# Interface edits in a minibinder against a HigA family antidote protein

The target is the addiction module antidote protein of the HigA family from Phyllobacterium.

Target sequence: MMMKTPANRWTPHWAIHPGEHLRECIEAHGLTTEEFARRIEVPVAIVDAIIAGQHPITLDIATCIDRTLGIMPELWFVLQLRWQRYQESFQASA

Starting binder sequence: SVVFVNILAVMPAGDPHLVEEAADVLVDFLERAGSKGATVKVRLTKDGYAEFHIRAQARDLEKVLQILRFYKMRFTARYEKRSNQ

Computed backbone of the complex, before any changes:
Amino acid sequence: MMMKTPANRWTPHWAIHPGEHLRECIEAHGLTTEEFARRIEVPVAIVDAIIAGQHPITLDIATCIDRTLGIMPELWFVLQLRWQRYQESFQASA
Amino acid sequence: SVVFVNILAVMPAGDPHLVEEAADVLVDFLERAGSKGATVKVRLTKDGYAEFHIRAQARDLEKVLQILRFYKMRFTARYEKRSNQ
């Protein structure tokens, strides 16, 4: 049994990039990345960059994802912070 | 006074990294929400599922449920009958 509380959580040794989750969500809604980009009125190159981990999910983009896929912006920010902490742990170790 | 809800949520445990991520996301969200008294407990069952036993303040319920849906968990939620007065 694994138990966590807000005061007692551990720090993970790895994280999934938020773009991997976005790709899965787009696919689960039956969309190509091109179709998704059109619906949120963002260039497909930006969606591709987010998926590849080369562009952040900004508040404006997270709001568009919420309207289109029904996923609250706060979730993307928590995932991005977790990813940032993971990346910083690599830098501190180096 | 603070009202709490207890949630039992279940997802497949076949990807232990995903189970761990979901637990971390829930804890991080509740911490950032200032959800004092909240807990997240995870139990792995013999038949390959992860059970999430979540205690959260009622004001945070809707967003907690959005996280559970993001991870495709099945869940039930029940309000605690006690008042903190």
């Amino acid at each position: 049994m694994m138990m966590k509380t807000p005061a007692n959580r551990w720090t993970p040794h790895w994280a999934i990039h938020p773009g991997e989750h976005l790709r899965e969500c787009i696919e689960a809604h039956g969309l190509t990345t091109e179709e998704f980009a059109r619906r949120i009125e963002v260039p497909v190159a930006i969606v591709d960059a987010i998926i590849a981990g080369q562009h952040p999910i900004t508040l404006d983009i997270a709001t568009c994802i919420d309207r289109t896929l029904g996923i609250m912006p706060e979730l993307w920010f928590v995932l991005q912070l977790r990813w940032q902490r993971y990346q910083e742990s690599f830098q501190a170790s180096a | 006074s603070v009202v709490f809800v207890n949630i039992l949520a279940v997802m497949p445990a076949g990807d232990p990294h995903l189970v761990e991520e979901a637990a971390d996301v829930l804890v991080d969200f509740l911490e950032r929400a200032g959800s004092k008294g909240a807990t997240v407990k995870v139990r792995l069952t013999k038949d390959g599922y992860a059970e999430f036993h979540i205690r959260a303040q009622a004001r945070d319920l809707e967003k907690v449920l959005q996280i559970l849906r993001f991870y495709k968990m099945r869940f039930t939620a029940r309000y605690e009958k006690r008042s903190n007065q």

All structures and changes in binding described here are computational predictions rather than experimental observations.

## The middle of helix 1 and the second strand

The first variant, E21→V + V25→F, is predicted to be strongly detrimental to binding relative to the starting design, which serves as the baseline. Both positions lie on binder helix 1, where E21 hydrogen-bonds to target H21 and rests against target L79 and R82, while V25 touches target V78. The edits remove a polar group and add an aromatic ring one turn away, and the binder can no longer be placed reliably on the target. Either edit could be responsible.

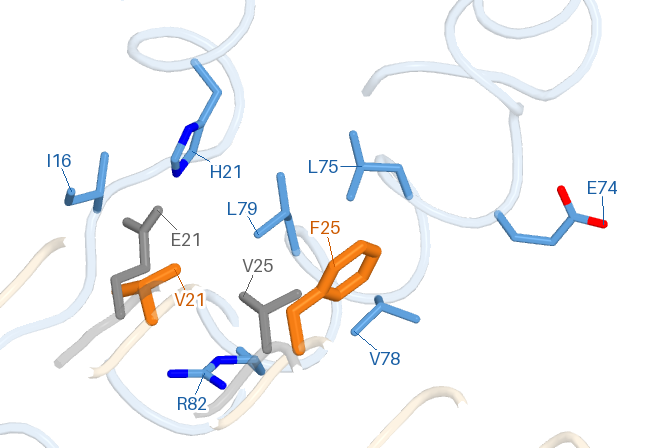
E21→V + V25→F near target H21, V78, L79 and R82, with old side chains in gray, new ones in orange and target residues in blue. Each close-up shows one of several predicted models, with close polar atoms joined by dashes; a bond that most other predictions lack is treated as absent in the text.

Carrying E21→K alone, the modelled complex appears far less stable than the baseline. No dependable binding geometry emerges, so the lysine's contacts are unknown. A reasonable inference is that a positive charge is poorly suited to a site beside target R82, and lysine also cannot accept a hydrogen bond from target H21.

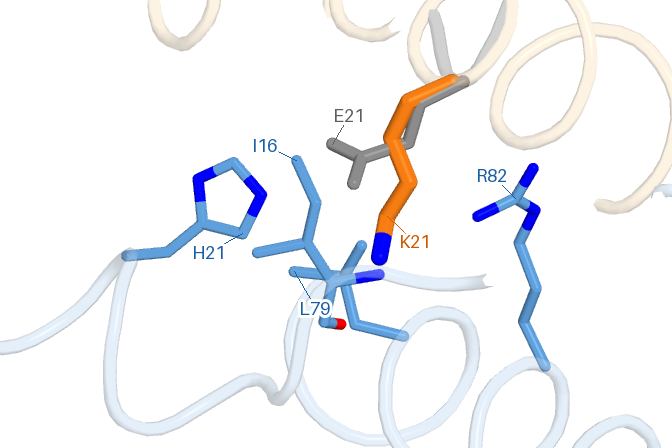
E21→K superimposed on the baseline pose, with target I16, H21, L79 and R82.

According to the model, E21→K + L30→S likely diminishes binding severely. Binder L30, also on helix 1, has no persistent contact with the target, and the variant again lacks a well-defined pose. Serine might disturb the binder's own packing, but the lysine is already sufficient for a loss of this kind.

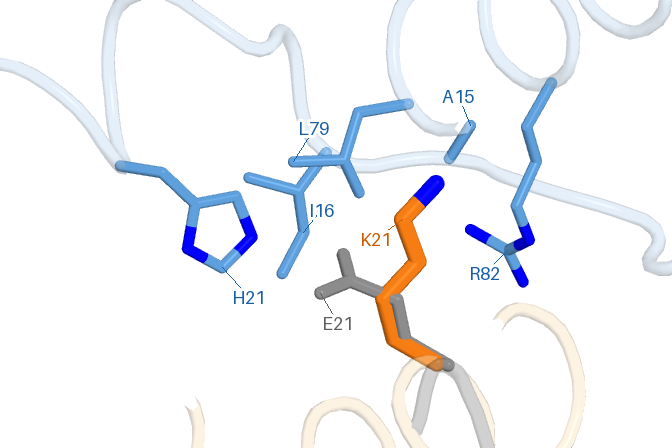
The E21→K edit of this double variant, laid onto the baseline pose near target I16, H21, L79 and R82.

After V25→I + K41→E, the predicted interface is plausibly as stable as before. Isoleucine keeps the valine's contact with target V78 and extends to target L79. On the binder's second strand, glutamate gives up the contact that K41 makes with target M3, and elsewhere binder E20 loses touch with target W10. These changes may cancel or may each be minor, and neither edit is retained.

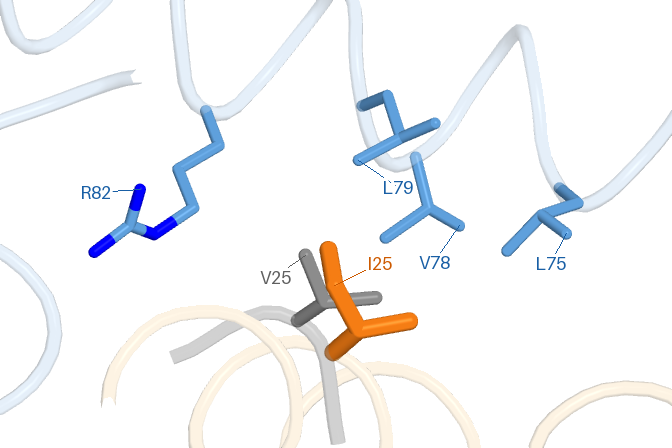
V25→I beside target L75, V78, L79 and R82.

With E21→R in place, the binder is predicted to underperform the baseline by a wide margin. Arginine is long enough to offer packing similar to that of glutamate, yet its variant finds no convincing position on the target. As with lysine, the likely difficulty is an acidic group exchanged for a basic one close to target R82.

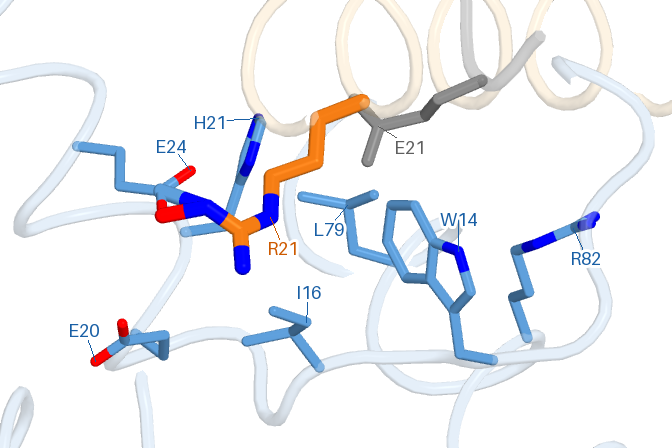
E21→R among target residues including I16, H21, L79 and R82.

The computed interaction between the target and the E21→D + A38→M variant suffers. Aspartate preserves the hydrogen bond to target H21, forms a salt bridge with target R82 and touches target I16, while binder Y71 comes to lie against target H21. Being one methylene shorter, however, it loses the glutamate's packing against target H21, L79 and R82. Binder position 38 is in a loop and makes no lasting target contact in either form, so the shorter acid is the more plausible cause, although it is not tested alone.

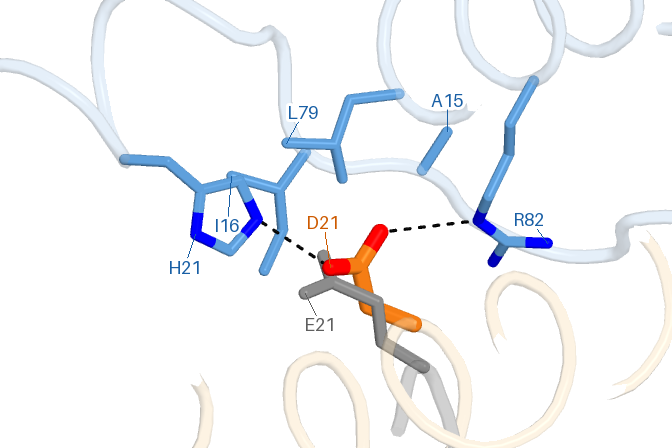
E21→D with target A15, I16, H21, L79 and R82.

For binding to the target, E21→D + R43→K is predicted to be highly detrimental. The aspartate makes the same contacts as in the previous variant, while lysine on the second strand fails to keep the contact between binder R43 and target M1. Binder E20 also leaves target W10, and new contacts from binder L18 to target I16 and binder Y71 to target H21 do not compensate. The larger loss hints that R43 is useful, but the two aspartate variants also differ at position 38.

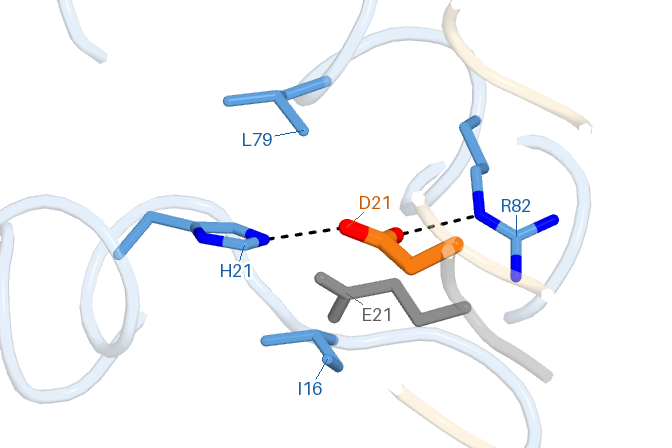
The E21→D edit of this variant beside target I16, H21, L79 and R82.

Carrying K41→E alone, the modelled complex appears about as stable as the baseline. Where lysine lies against target M3, glutamate only grazes target M3 and K4, and the contact between binder E20 and target W10 again disappears. Neither of the original contacts therefore seems to contribute much. The starting design remains the baseline.

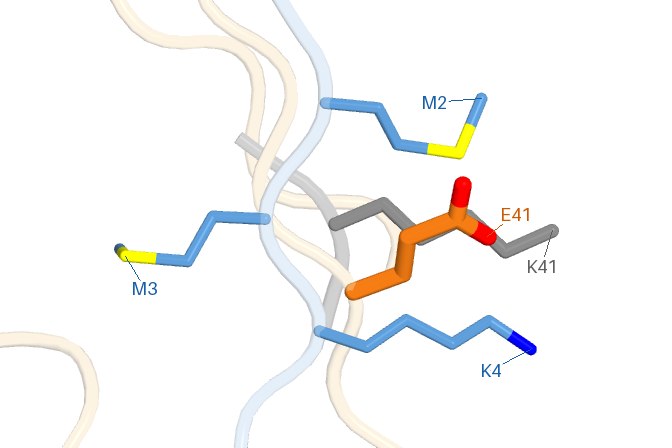
K41→E next to target M2, M3 and K4.

## Helix 1 and its neighbour, helix 2

The model indicates that H17→W + F70→M likely diminishes binding greatly. On helix 1, tryptophan keeps the histidine's contact with target W14 and adds target I16. On helix 2, binder F70 occupies a largely hydrophobic patch formed by target H21, C25, I71, L75, W76 and L79, of which methionine reaches only H21, L75 and W76.

Nearby, binder Q66 gains a hydrogen bond to the backbone of target M72 and binder Y71 meets target H21, but packing is lost between binder E21 and target H21 and between binder E20 and target W10. Poorer filling of the patch is a credible explanation, though the effects of the two edits cannot be separated.

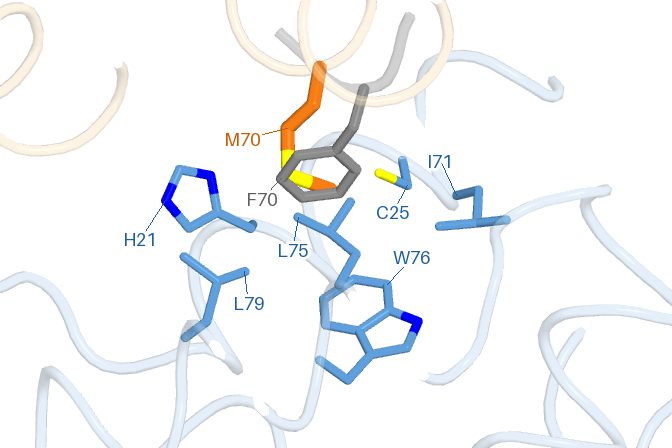
F70→M against target H21, C25, I71, L75, W76 and L79.

The predicted interface after H17→R is plausibly more stable. Arginine maintains the contact with target W14 and also reaches I16 in the same target loop. Its long aliphatic stem and flat guanidinium group are generally well suited to lying against aromatic and branched side chains, which may account for the gain. Tryptophan touches the same residues, but any benefit it brings could be masked by the accompanying F70→M. H17→R is carried forward into the new baseline.

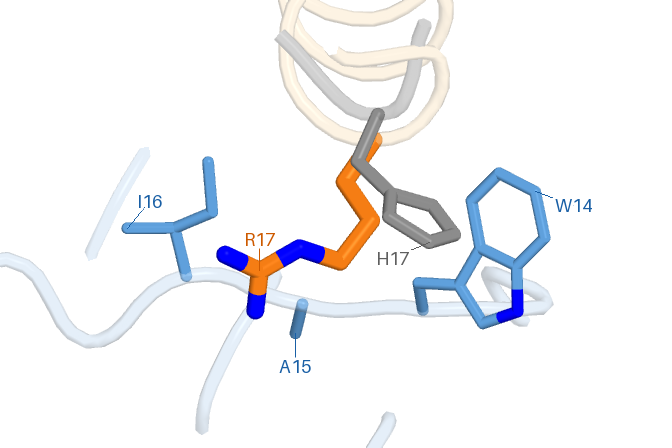
H17→R beside target W14, A15 and I16.

With E21→L added, the binder is expected to fall far short of this baseline. The glutamate here contacts target I16, H21, L79 and R82 and hydrogen-bonds to H21, whereas the leucine variant has no trustworthy bound arrangement. Although the site is partly hydrophobic, nonpolar bulk apparently cannot stand in for the carboxylate.

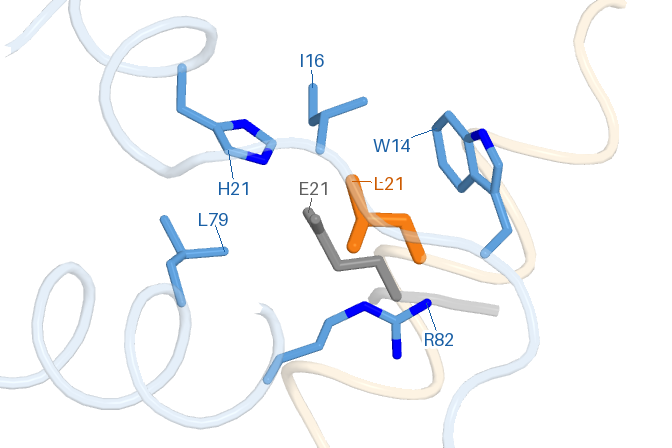
E21→L with target W14, I16, H21, L79 and R82.

The computed interaction between the target and the V27→F variant is essentially unaffected. Binder V27, on helix 1, has no consistent partner on the target, and the larger phenylalanine reaches target R9. This additional contact brings no evident advantage, and the edit is not kept.

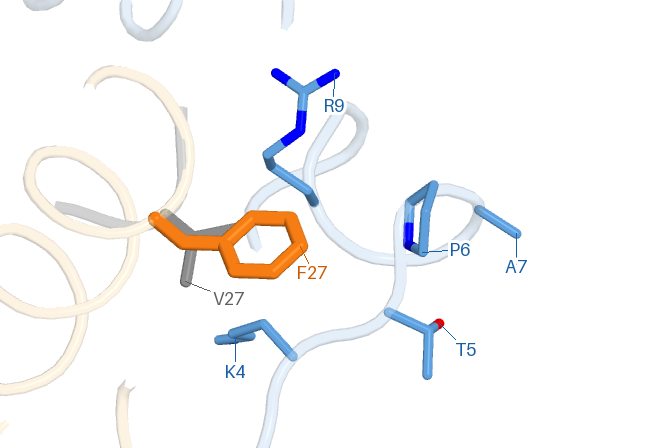
V27→F near target K4, T5, P6, A7 and R9.

The pair L18→Y + F70→L is predicted to be detrimental to binding. On helix 1, tyrosine retains the leucine's contact with target I16, adds target H21 and hydrogen-bonds to target E20. At binder position 70, leucine still touches target H21 and L75 but no longer reaches I71, W76 or L79. Binder F29 and Q66 gain contacts with target M72, as does binder Y71 with target H21. The loss of the aromatic ring may outweigh all these additions, although this variant cannot exclude a cost from the tyrosine.

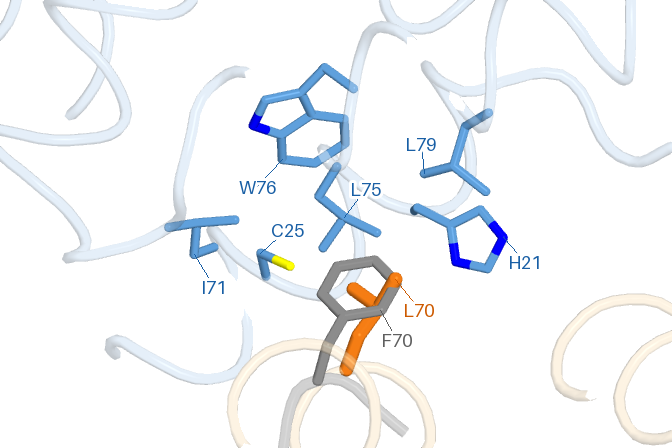
F70→L among target H21, C25, I71, L75, W76 and L79.

Carrying D24→I + F70→S, the modelled complex appears much less stable than the baseline. Binder D24, on helix 1, lies against target R82 and forms a salt bridge with it, which isoleucine cannot do. Serine at position 70 is small and polar, a poor match for the hydrophobic patch. The binder's placement becomes uncertain, and the share of the loss due to each edit is unknown.

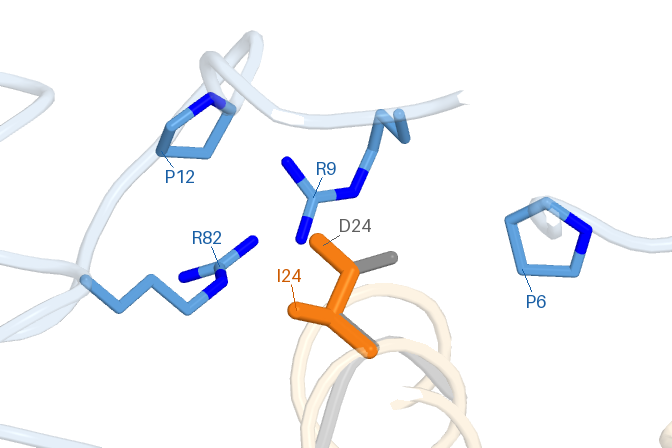
D24→I overlaid on the baseline pose, with target P6, R9, P12 and R82.

By the model's account, E21→Q likely weakens binding sharply. Glutamine keeps the hydrogen bond to target H21 and the packing against target H21, L79 and R82, losing only target I16, while binder V42 gains a contact with target M2. So modest a change in contacts does not explain the outcome. Since glutamine is nearly the same shape as glutamate but neutral, the result suggests that negative charge near target R82 matters, in keeping with the other edits at this position.

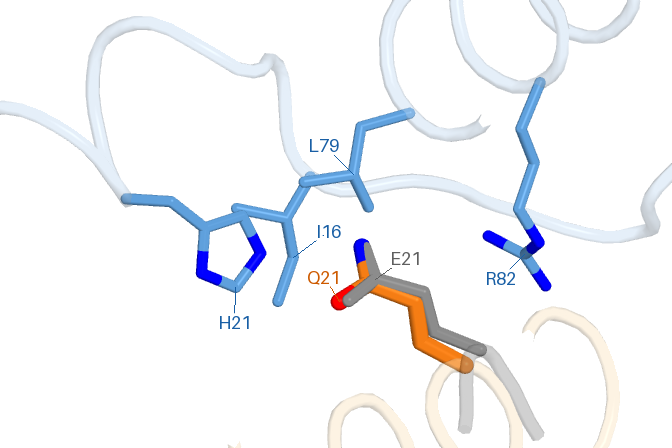
E21→Q beside target I16, H21, L79 and R82.

## Contacts along the target helix from E74 to R85

After R32→M + S35→D, the predicted interface is plausibly more stable than that of the baseline. Binder R32, on helix 1, places a positive charge close to target R85. Methionine removes that charge and settles against target E74 and V78, while binder position 35, in a loop, makes no sustained target contact before or after. Binder D28 recovers a salt bridge with target R85 seen in the starting design, and binder A23 and V25 gain contacts with target K4 and L79 respectively, although binder E21 loses target I16.

Relief of repulsion together with new hydrophobic packing is a natural explanation, but the aspartate also makes the binder more negative and may contribute. Both edits join H17→R in the baseline.

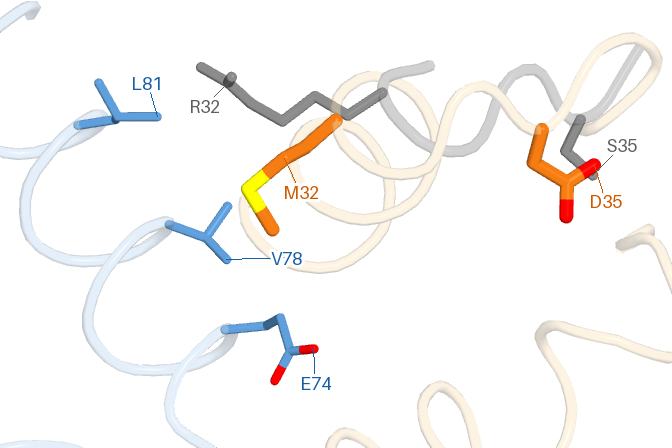
R32→M + S35→D with target E74, V78 and L81.

With F70→L as the only further edit, the binder is predicted to underperform the baseline. Phenylalanine contacts target H21, C25, L75 and L79, whereas leucine reaches just H21 and L75. Binder E21 and V25 also lose target L79, and binder A23 loses target K4. A hydrogen bond from binder Q66 to the backbone of target M72 does not make up the difference. This variant isolates a cost of replacing F70 and suggests that the ring both fills its patch and helps to seat helix 1. The edit is not retained.

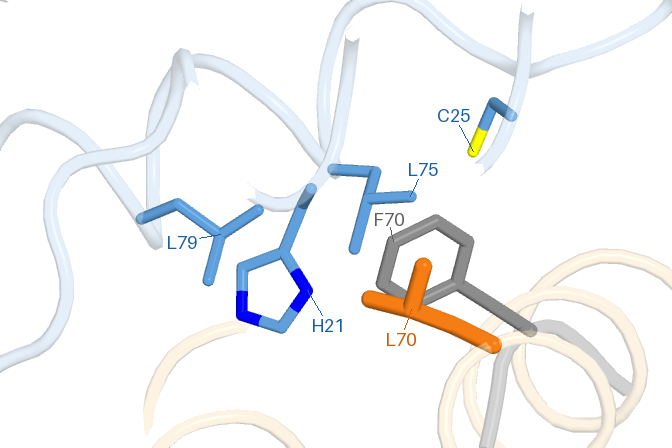
F70→L against target H21, C25, L75 and L79.

## The interface as a whole

The best design overall carries H17→R + R32→M + S35→D. It is predicted to bind far better than the starting design, and its interface is modelled with confidence.

Final binder sequence: SVVFVNILAVMPAGDPRLVEEAADVLVDFLEMAGDKGATVKVRLTKDGYAEFHIRAQARDLEKVLQILRFYKMRFTARYEKRSNQ

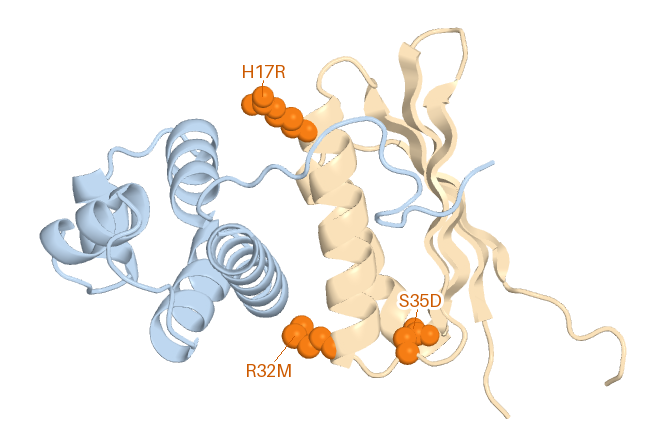
The whole final complex, with the target in pale blue, the binder in pale orange and the side chains that differ from the start as orange spheres.

The predictions favor a binder that presents acidic side chains to the target's arginines and hydrophobic ones to the adjoining surface. The clearest requirement is glutamate at binder position 21, which appears to combine suitable charge and reach for target H21, L79 and R82. Phenylalanine is preferred at binder position 70, against target H21, C25, L75 and L79. Binder D24 and D28 form salt bridges with target R82 and R85 respectively, although neither is tested in isolation.

Around this centre, the predictions favor arginine at binder position 17, against target W14, and methionine at 32, against target E74 and V78, the latter assessed only together with aspartate at 35. Binder F29, K63, Q66 and I67 cover target M72, with K63 also pairing with target E74, but their preferences remain untested. The second strand meets target M1 to M3, where binder position 41 tolerates a charge reversal and R43 may be worth preserving.

The changes to avoid, on this computed evidence, are a basic or neutral residue at position 21, probably a shorter acid there as well, and a smaller, nonaromatic side chain at 70. Positive charge close to target R85 also seems unfavorable. Extra contacts, such as that of phenylalanine at 27, do not in themselves improve predicted binding.